Designing a minibinder against a Nocardia CGNR zinc finger protein

A phenylalanine stands out at this site, an aromatic ring in a target loop otherwise rich in polar and charged residues. Nearby, target helices present a mixture of small, hydrophobic and charged side chains. The target is a zinc finger CGNR domain-containing protein from Nocardia, or possibly one domain of it.

Target sequence: MVSVFTFVSGNLALDFAGTVKERETGFVDLLTTPGALDEWLVVAGLLDRAPGCDATDFTAAVALREAVYRLAVAALTGEPWRDTDRELVNRTARGSKPVLGLRPDGGIDRGGDCDNALALIATEAVELLGGPDRARIKQCGRDACTRLYIDTSRAGSRRWCDMALCGNRAKSASFRARHGEQ

Starting minibinder, 91 residues: MVFEEVVKVDAIVAFILLRNKGKGESGSGLNERDKEFLSEIALLLSKFASIKDKKKKEETKKEILEALEKYKDTEIVEILKPLIEEVLENN

Structure prediction before any mutation:
């Protein structure tokens, strides 16, 4: 099955924030329904089965996502965090996490509900924003893209959230602009 | 400031939902229409705060006003409408 979701940020919470594309221009939100949230939680590897998110779960997920995005942008730009965003992430992170189990075949069982998955996402956000990787947060260099990612390259030289999605597109657009369709 | 006010409403909505969910699955005081409104308005407010294009921002404002009218029979709209309208007026 081909998924519309992209996991290129190098961090679960930033991949979650990346479910909205082109935030300042098109604002293309891929989490359109509770069912889309169910799908994302499974595809992201948080749960083995769709938890059956309802409208309440969905609203909480959207609020968490936007808080994570704002905190990460503030970290990137050197701005102070808004207390309401920080408190929302902290409160969500205190929740119970998905239950993990080893299967006899060597795989992992991942069980839980939407609240468990959101708590794990929020925990990952706390670890990122409060830890050394905070300094590695970057925003994609392609003009319209607002995706955040962690630059783990040795020289700090990564400029795109993904070469195939944005790097090649930015290079192709620059080539066309210099060699001119008018 | 519009951005600050939208963040306040969004945070209030999220805290209400998280708190009510912890009190049980009966949805302590929120019916299905309340939940539908909260889901719709959370998305629209995030979009309104993020969009920089004036025309698209005005379109989103209209969507927010339409949601307020669509769910005007709910107690949650009675509570949130003045705050949301202040956000829209101070755009």
């Amino acid at each position: 099955m081909v998924s519309v979701f992209t996991f290129v940020s190098g961090n679960l919470a930033l991949d979650f924030a990346g479910t909205v594309k082109e935030r300042e221009t098109g604002f293309v939100d891929l989490l359109t329904t509770p069912g889309a949230l169910d799908e994302w939680l499974v595809v992201a590897g948080l749960l083995d089965r769709a938890p059956g998110c309802d409208a309440t779960d969905f609203t909480a997920a959207v609020a968490l996502r936007e808080a994570v995005y704002r905190l990460a942008v503030a970290a990137l730009t050197g701005e102070p965090w808004r207390d309401t965003d920080r408190e929302l992430v902290n409160r969500t992170a205190r929740g119970s996490k998905p239950v993990l189990g080893l299967r006899p075949d060597g795989g992992i069982d991942r069980g839980g509900d939407c609240d468990n998955a959101l708590a794990l996402i929020a925990t990952e956000a706390v670890e990122l924003l409060g830890g050394p990787d905070r300094a590695r947060i970057k925003q994609c260099g392609r003009d319209a893209c607002t995706r955040l990612y962690i630059d783990t390259s040795r020289a700090g030289s990564r400029r795109w959230c993904d070469m195939a999605l944005c790097g090649n597109r930015a290079k192709s657009a620059s080539f066309r602009a210099r060699h001119g369709e008018q | 400031m519009v951005f600050e006010e939208v963040v306040k409403v969004d945070a209030i909505v999220a805290f209400i939902l998280l708190r009510n969910k912890g009190k049980g699955e009966s949805g302590s005081g929120l019916n299905e229409r309340d939940k539908e409104f909260l889901s719709e308005i959370a998305l629209l407010l995030s979009k309104f705060a993020s969009i920089k294009d004036k025309k698209k921002k005005e379109e989103t404002k209209k969507e927010i006003l339409e949601a307020l009218e669509k769910y005007k029979d709910t107690e949650i709209v009675e509570i949130l409408k003045p705050l949301i309208e202040e956000v829209l007026e101070n755009n």

Nobody has measured binding here; every structure and outcome is a computed prediction. Each trial edits the incumbent, the best design so far, and is compared with it.

At the start, binder helix 1 lies against target Arg70, Arg82, Thr84 and Leu88 and reaches Thr56 and Thr59. Helix 2 follows the target from Ala55 to Glu66, and its end and the next loop meet the target loop from Arg23 to Phe27.

1. Binding with aspartate 10 changed to leucine is predicted to worsen. In helix 1, Asp10 forms a salt bridge with target Arg70, whereas the variant cannot be placed reliably. The loss of that charge pairing is a likely cause.

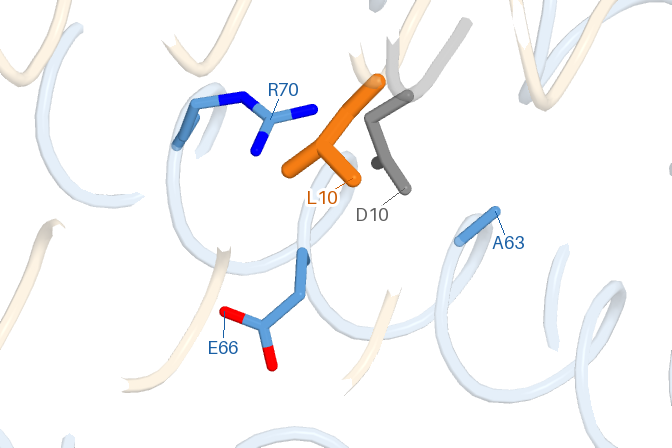
Aspartate 10 to leucine, with the old side chain gray, the new one orange, and target Ala63, Glu66 and Arg70 blue. Each close-up shows one of several predicted models, with close polar atoms joined by dashes; a bond that most other predictions lack is treated as absent in the text.

2. Serine 50 to alanine versus the incumbent is a tie in predicted binding. At the end of helix 2, either residue rests against target Arg23 and Phe27, so the hydroxyl seems dispensable. Binder Leu17 gains contact with target Ala60, but the edit is not kept.

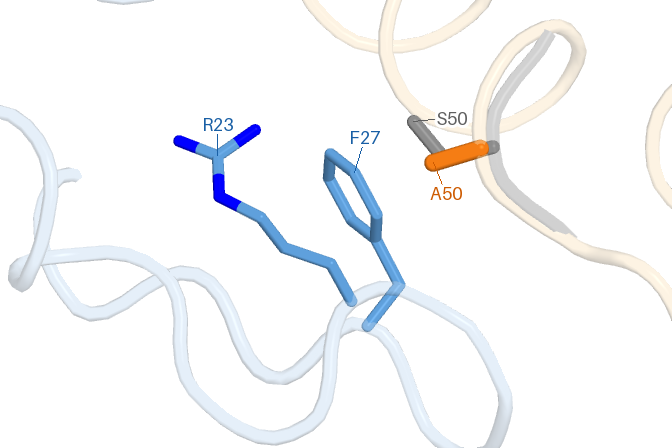
Serine 50 to alanine, beside target Arg23 and Phe27.

3. Provided leucine 17 is changed to methionine, the binder's hold is expected to stay about the same. Both hydrophobic side chains reach from helix 1 to target Thr56 and Thr59, apparently doing the same job. Leu17 stays.

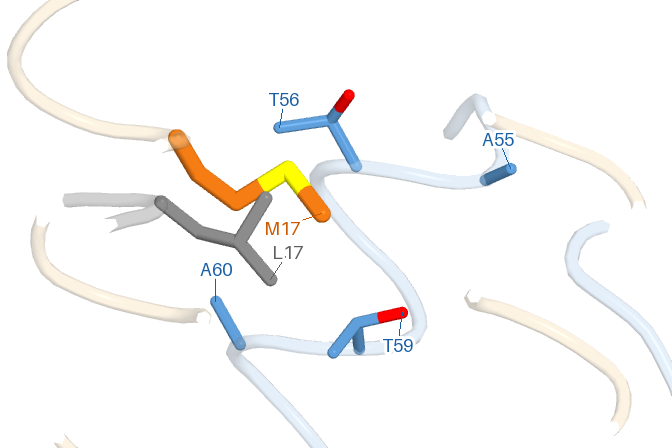
Leucine 17 to methionine, with target Ala55, Thr56, Thr59 and Ala60.

4. After serine 39 to aspartate, the binder is predicted to hold on far more loosely than the incumbent does. Ser39, in helix 2, hydrogen bonds to target Thr59 and the backbone of Ala55. The variant has no dependable placement. Aspartate is larger, charged and unable to donate a side-chain hydrogen bond, any of which could spoil this close approach.

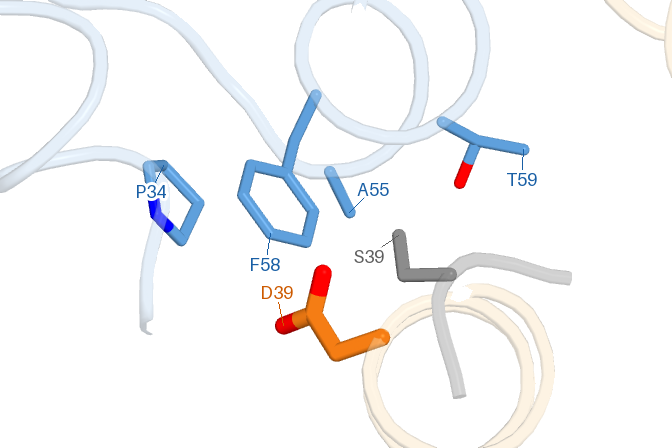
Serine 39 to aspartate, with target Pro34, Ala55, Phe58 and Thr59.

5. Computed binding with glutamate 4 changed to glutamine holds about level. Glu4, in helix 1, only grazes target Arg82, and Gln4 makes no lasting contact, so the charge seems to matter little in this design. Binder Leu17 again picks up target Ala60. The starting design remains the incumbent.

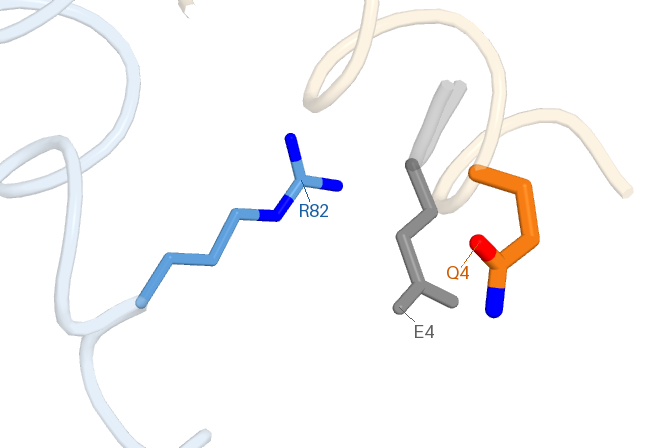
Glutamate 4 to glutamine, near target Arg82.

6. Isoleucine 51 to asparagine versus the incumbent gives a large predicted advantage to the incumbent. Ile51, in the loop after helix 2, leans on target Phe27, while the variant finds no convincing bound position. A polar amide is probably a poor partner for the ring.

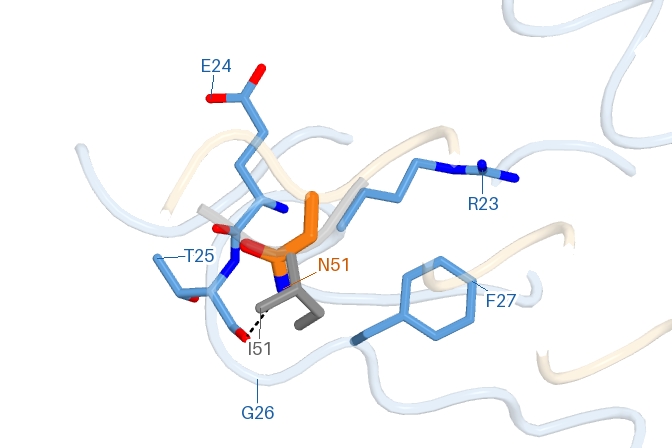
Isoleucine 51 to asparagine, beside the target loop from Arg23 to Phe27.

7. Provided phenylalanine 15 is changed to aspartate, the binder's hold is expected to tighten. Phe15, in helix 1, merely brushes target Arg91, but Asp15 forms a salt bridge with it, a plausible source of the gain. Binder Leu18, Ser46 and Ile51 also gain packing against target Arg91, Phe27 and Thr25, respectively. This variant becomes the incumbent.

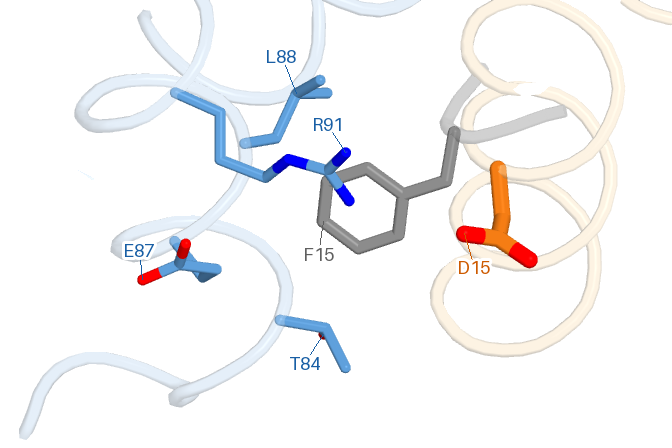
Phenylalanine 15 to aspartate, with target Thr84, Glu87, Leu88 and Arg91.

8. After aspartate 53 to tyrosine, the modelled binder holds on more loosely than the incumbent does. Loop residue Asp53 scarcely reaches target Glu24. Tyrosine settles against target Thr25, but binder Leu43 loses contact with target Val62, which may outweigh the new packing.

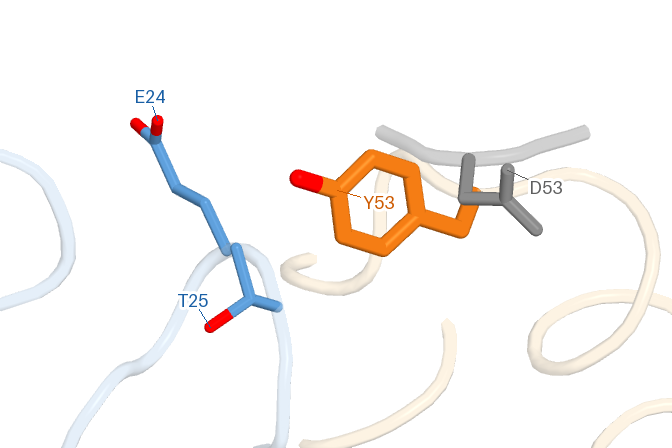
Aspartate 53 to tyrosine, near target Glu24 and Thr25.

9. Predicted binding worsens with lysine 35 changed to arginine. Lys35, in helix 2, skims target Ala55, Thr56 and Thr59, while Arg35 hydrogen bonds to Thr56. The contacts do not explain the decline.

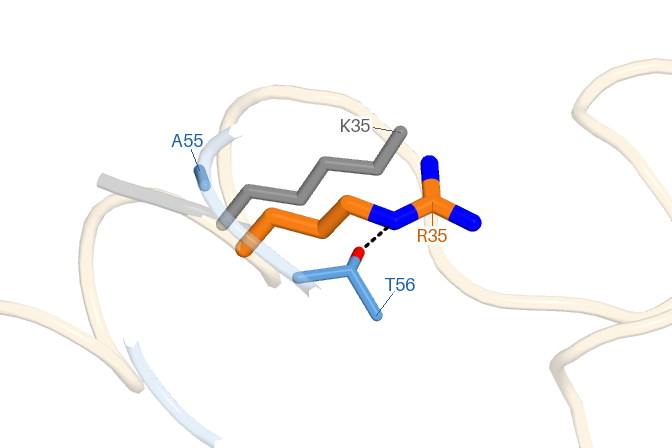
Lysine 35 to arginine, near target Ala55 and Thr56.

10. Leucine 38 to methionine versus the incumbent leaves the predicted advantage with the incumbent. Either helix 2 residue only grazes target Thr59. Binder Lys21 gains a salt bridge with target Asp57, but binder Ala11 and Leu43 lose their packing against target Thr84 and Val62, suggesting an indirect cost.

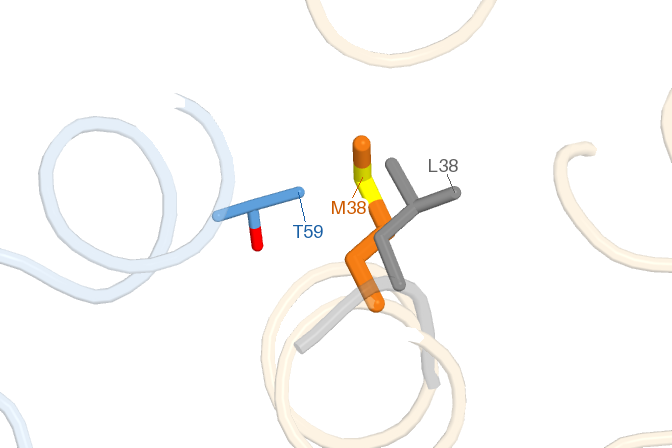
Leucine 38 to methionine, near target Thr59.

11. Provided alanine 42 is changed to aspartate, the binder's hold is expected to loosen greatly. Ala42, in helix 2, sits against target Val62, and the variant cannot be positioned with confidence. This nonpolar spot probably has neither room for a carboxylate nor a partner for its charge.

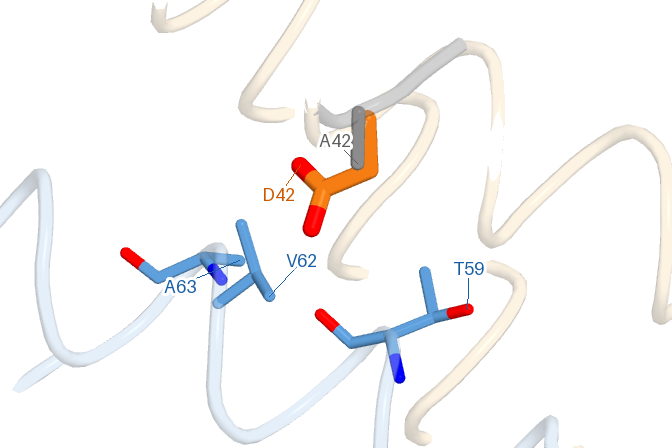
Alanine 42 to aspartate, overlaid on the incumbent's pose, with target Thr59, Val62 and Ala63.

12. After leucine 17 to phenylalanine, the predicted grip is looser than the incumbent's. The ring keeps contact with target Thr56 but trades Thr59 for Ala60, and binder Leu43 leaves target Val62. Since methionine is tolerated in the starting design, the trouble may be the ring's bulk and rigidity.

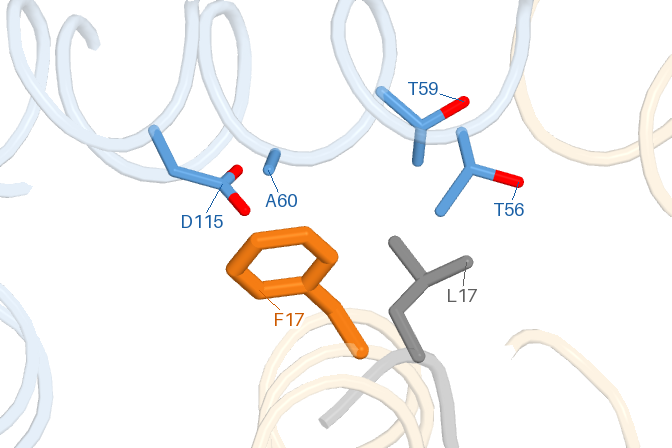
Leucine 17 to phenylalanine, with target Thr56, Thr59, Ala60 and Asp115.

13. Binding with valine 7 changed to asparagine is computed to worsen. Val7, in helix 1, lies against target Arg70 and Arg82. Asn7 instead hydrogen bonds to Arg70, and binder Leu43 again loses target Val62. The new bond apparently does not repay the lost packing.

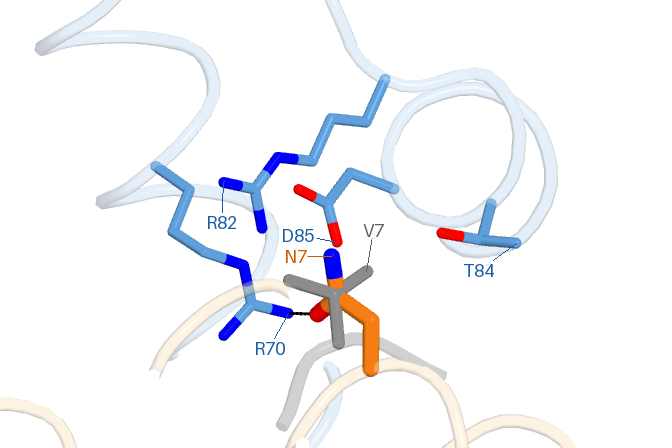
Valine 7 to asparagine, with target Arg70, Arg82, Thr84 and Asp85.

14. Alanine 14 to aspartate versus the incumbent goes to the incumbent in predicted binding. Both helix 1 residues touch target Leu88, and Asp14 adds a salt bridge with target Arg91. However, binder Val7, Leu18 and Leu43 lose target Arg82, Arg91 and Val62, respectively. Fitting another acid beside binder Asp15 may disturb the wider interface.

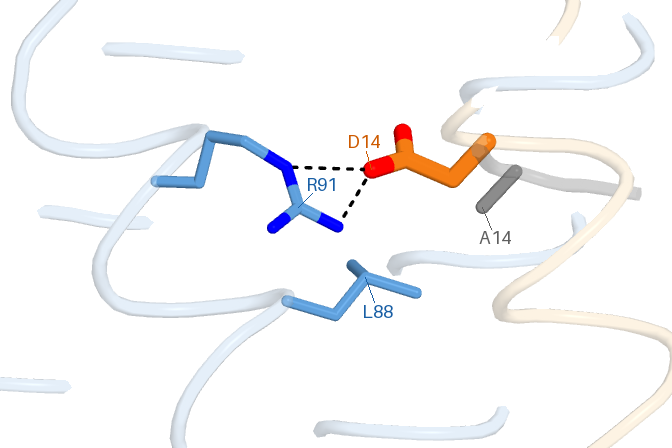
Alanine 14 to aspartate, with target Leu88 and Arg91.

15. Provided isoleucine 51 is changed to serine, the predicted hold loosens sharply. In the incumbent, Ile51 contacts target Thr25 and Phe27, while the variant has no trustworthy placement. Together with the asparagine result, this suggests a need for hydrophobic bulk here.

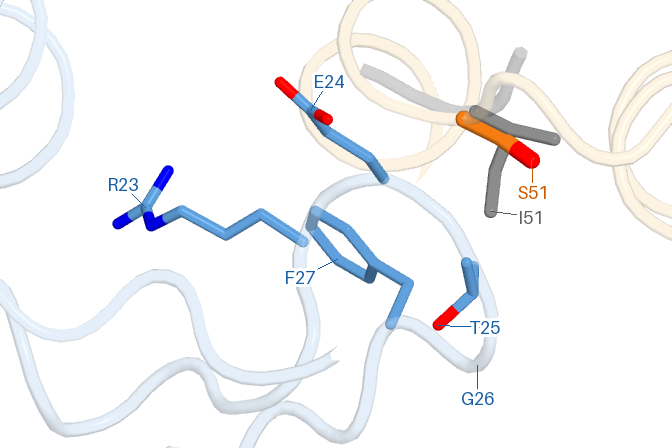
Isoleucine 51 to serine, beside the target loop from Arg23 to Phe27.

16. After valine 7 to serine, the binder is predicted to hold on far more tightly than the incumbent does. Ser7 exchanges valine's packing against target Arg70 and Arg82 for hydrogen bonds to target Thr84 and Asp85. Binder Phe3 and Lys35 gain packing against target Arg82 and Thr56, while binder Ser46 and Ile51 lose target Phe27 and Thr25. Polarity alone cannot be the reason, given the asparagine result; the small hydroxyl may fit where the amide does not. The edit is kept.

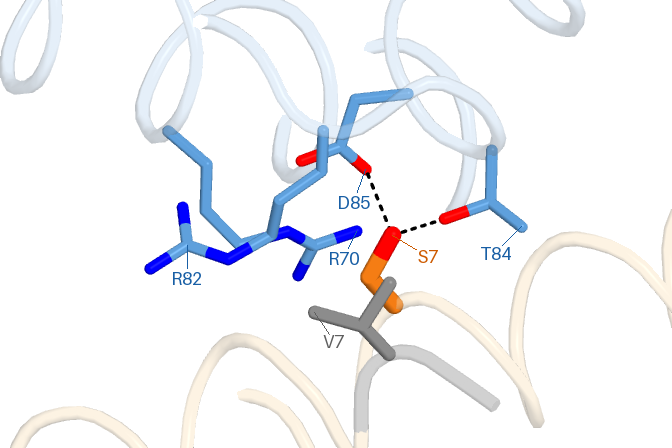
Valine 7 to serine, with target Arg70, Arg82, Thr84 and Asp85.

The best design overall combines phenylalanine 15 to aspartate with valine 7 to serine, and is predicted to bind far better than the start.

Final sequence: MVFEEVSKVDAIVADILLRNKGKGESGSGLNERDKEFLSEIALLLSKFASIKDKKKKEETKKEILEALEKYKDTEIVEILKPLIEEVLENN

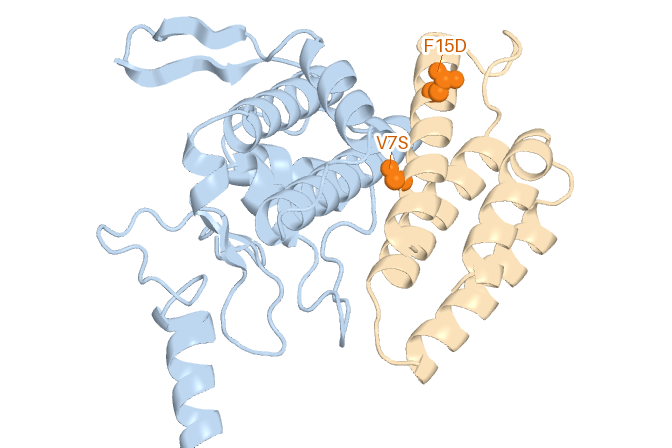
The final complex, with the target pale blue, the binder pale orange, and binder Ser7 and Asp15 as orange spheres.

On binder helix 1, the predictions favor a small hydroxyl at position 7 for target Thr84 and Asp85, an acid at 10 for target Arg70, and leucine or methionine at 17 for target Thr56 and Thr59. They also prefer aspartate to phenylalanine at 15, although its salt bridge with target Arg91 is not among the final design's contacts. Further along the binder, they favor serine at 39 by target Thr59, alanine at 42 against target Val62, and a hydrophobic residue at 51 against target Phe27.

They disfavor aspartate at binder positions 14, 39 and 42, small polar residues at 51, and phenylalanine at 17. At the rim, tyrosine at 53, arginine at 35 and methionine at 38 also lower predicted binding, so a lightly engaged position is not necessarily free to change.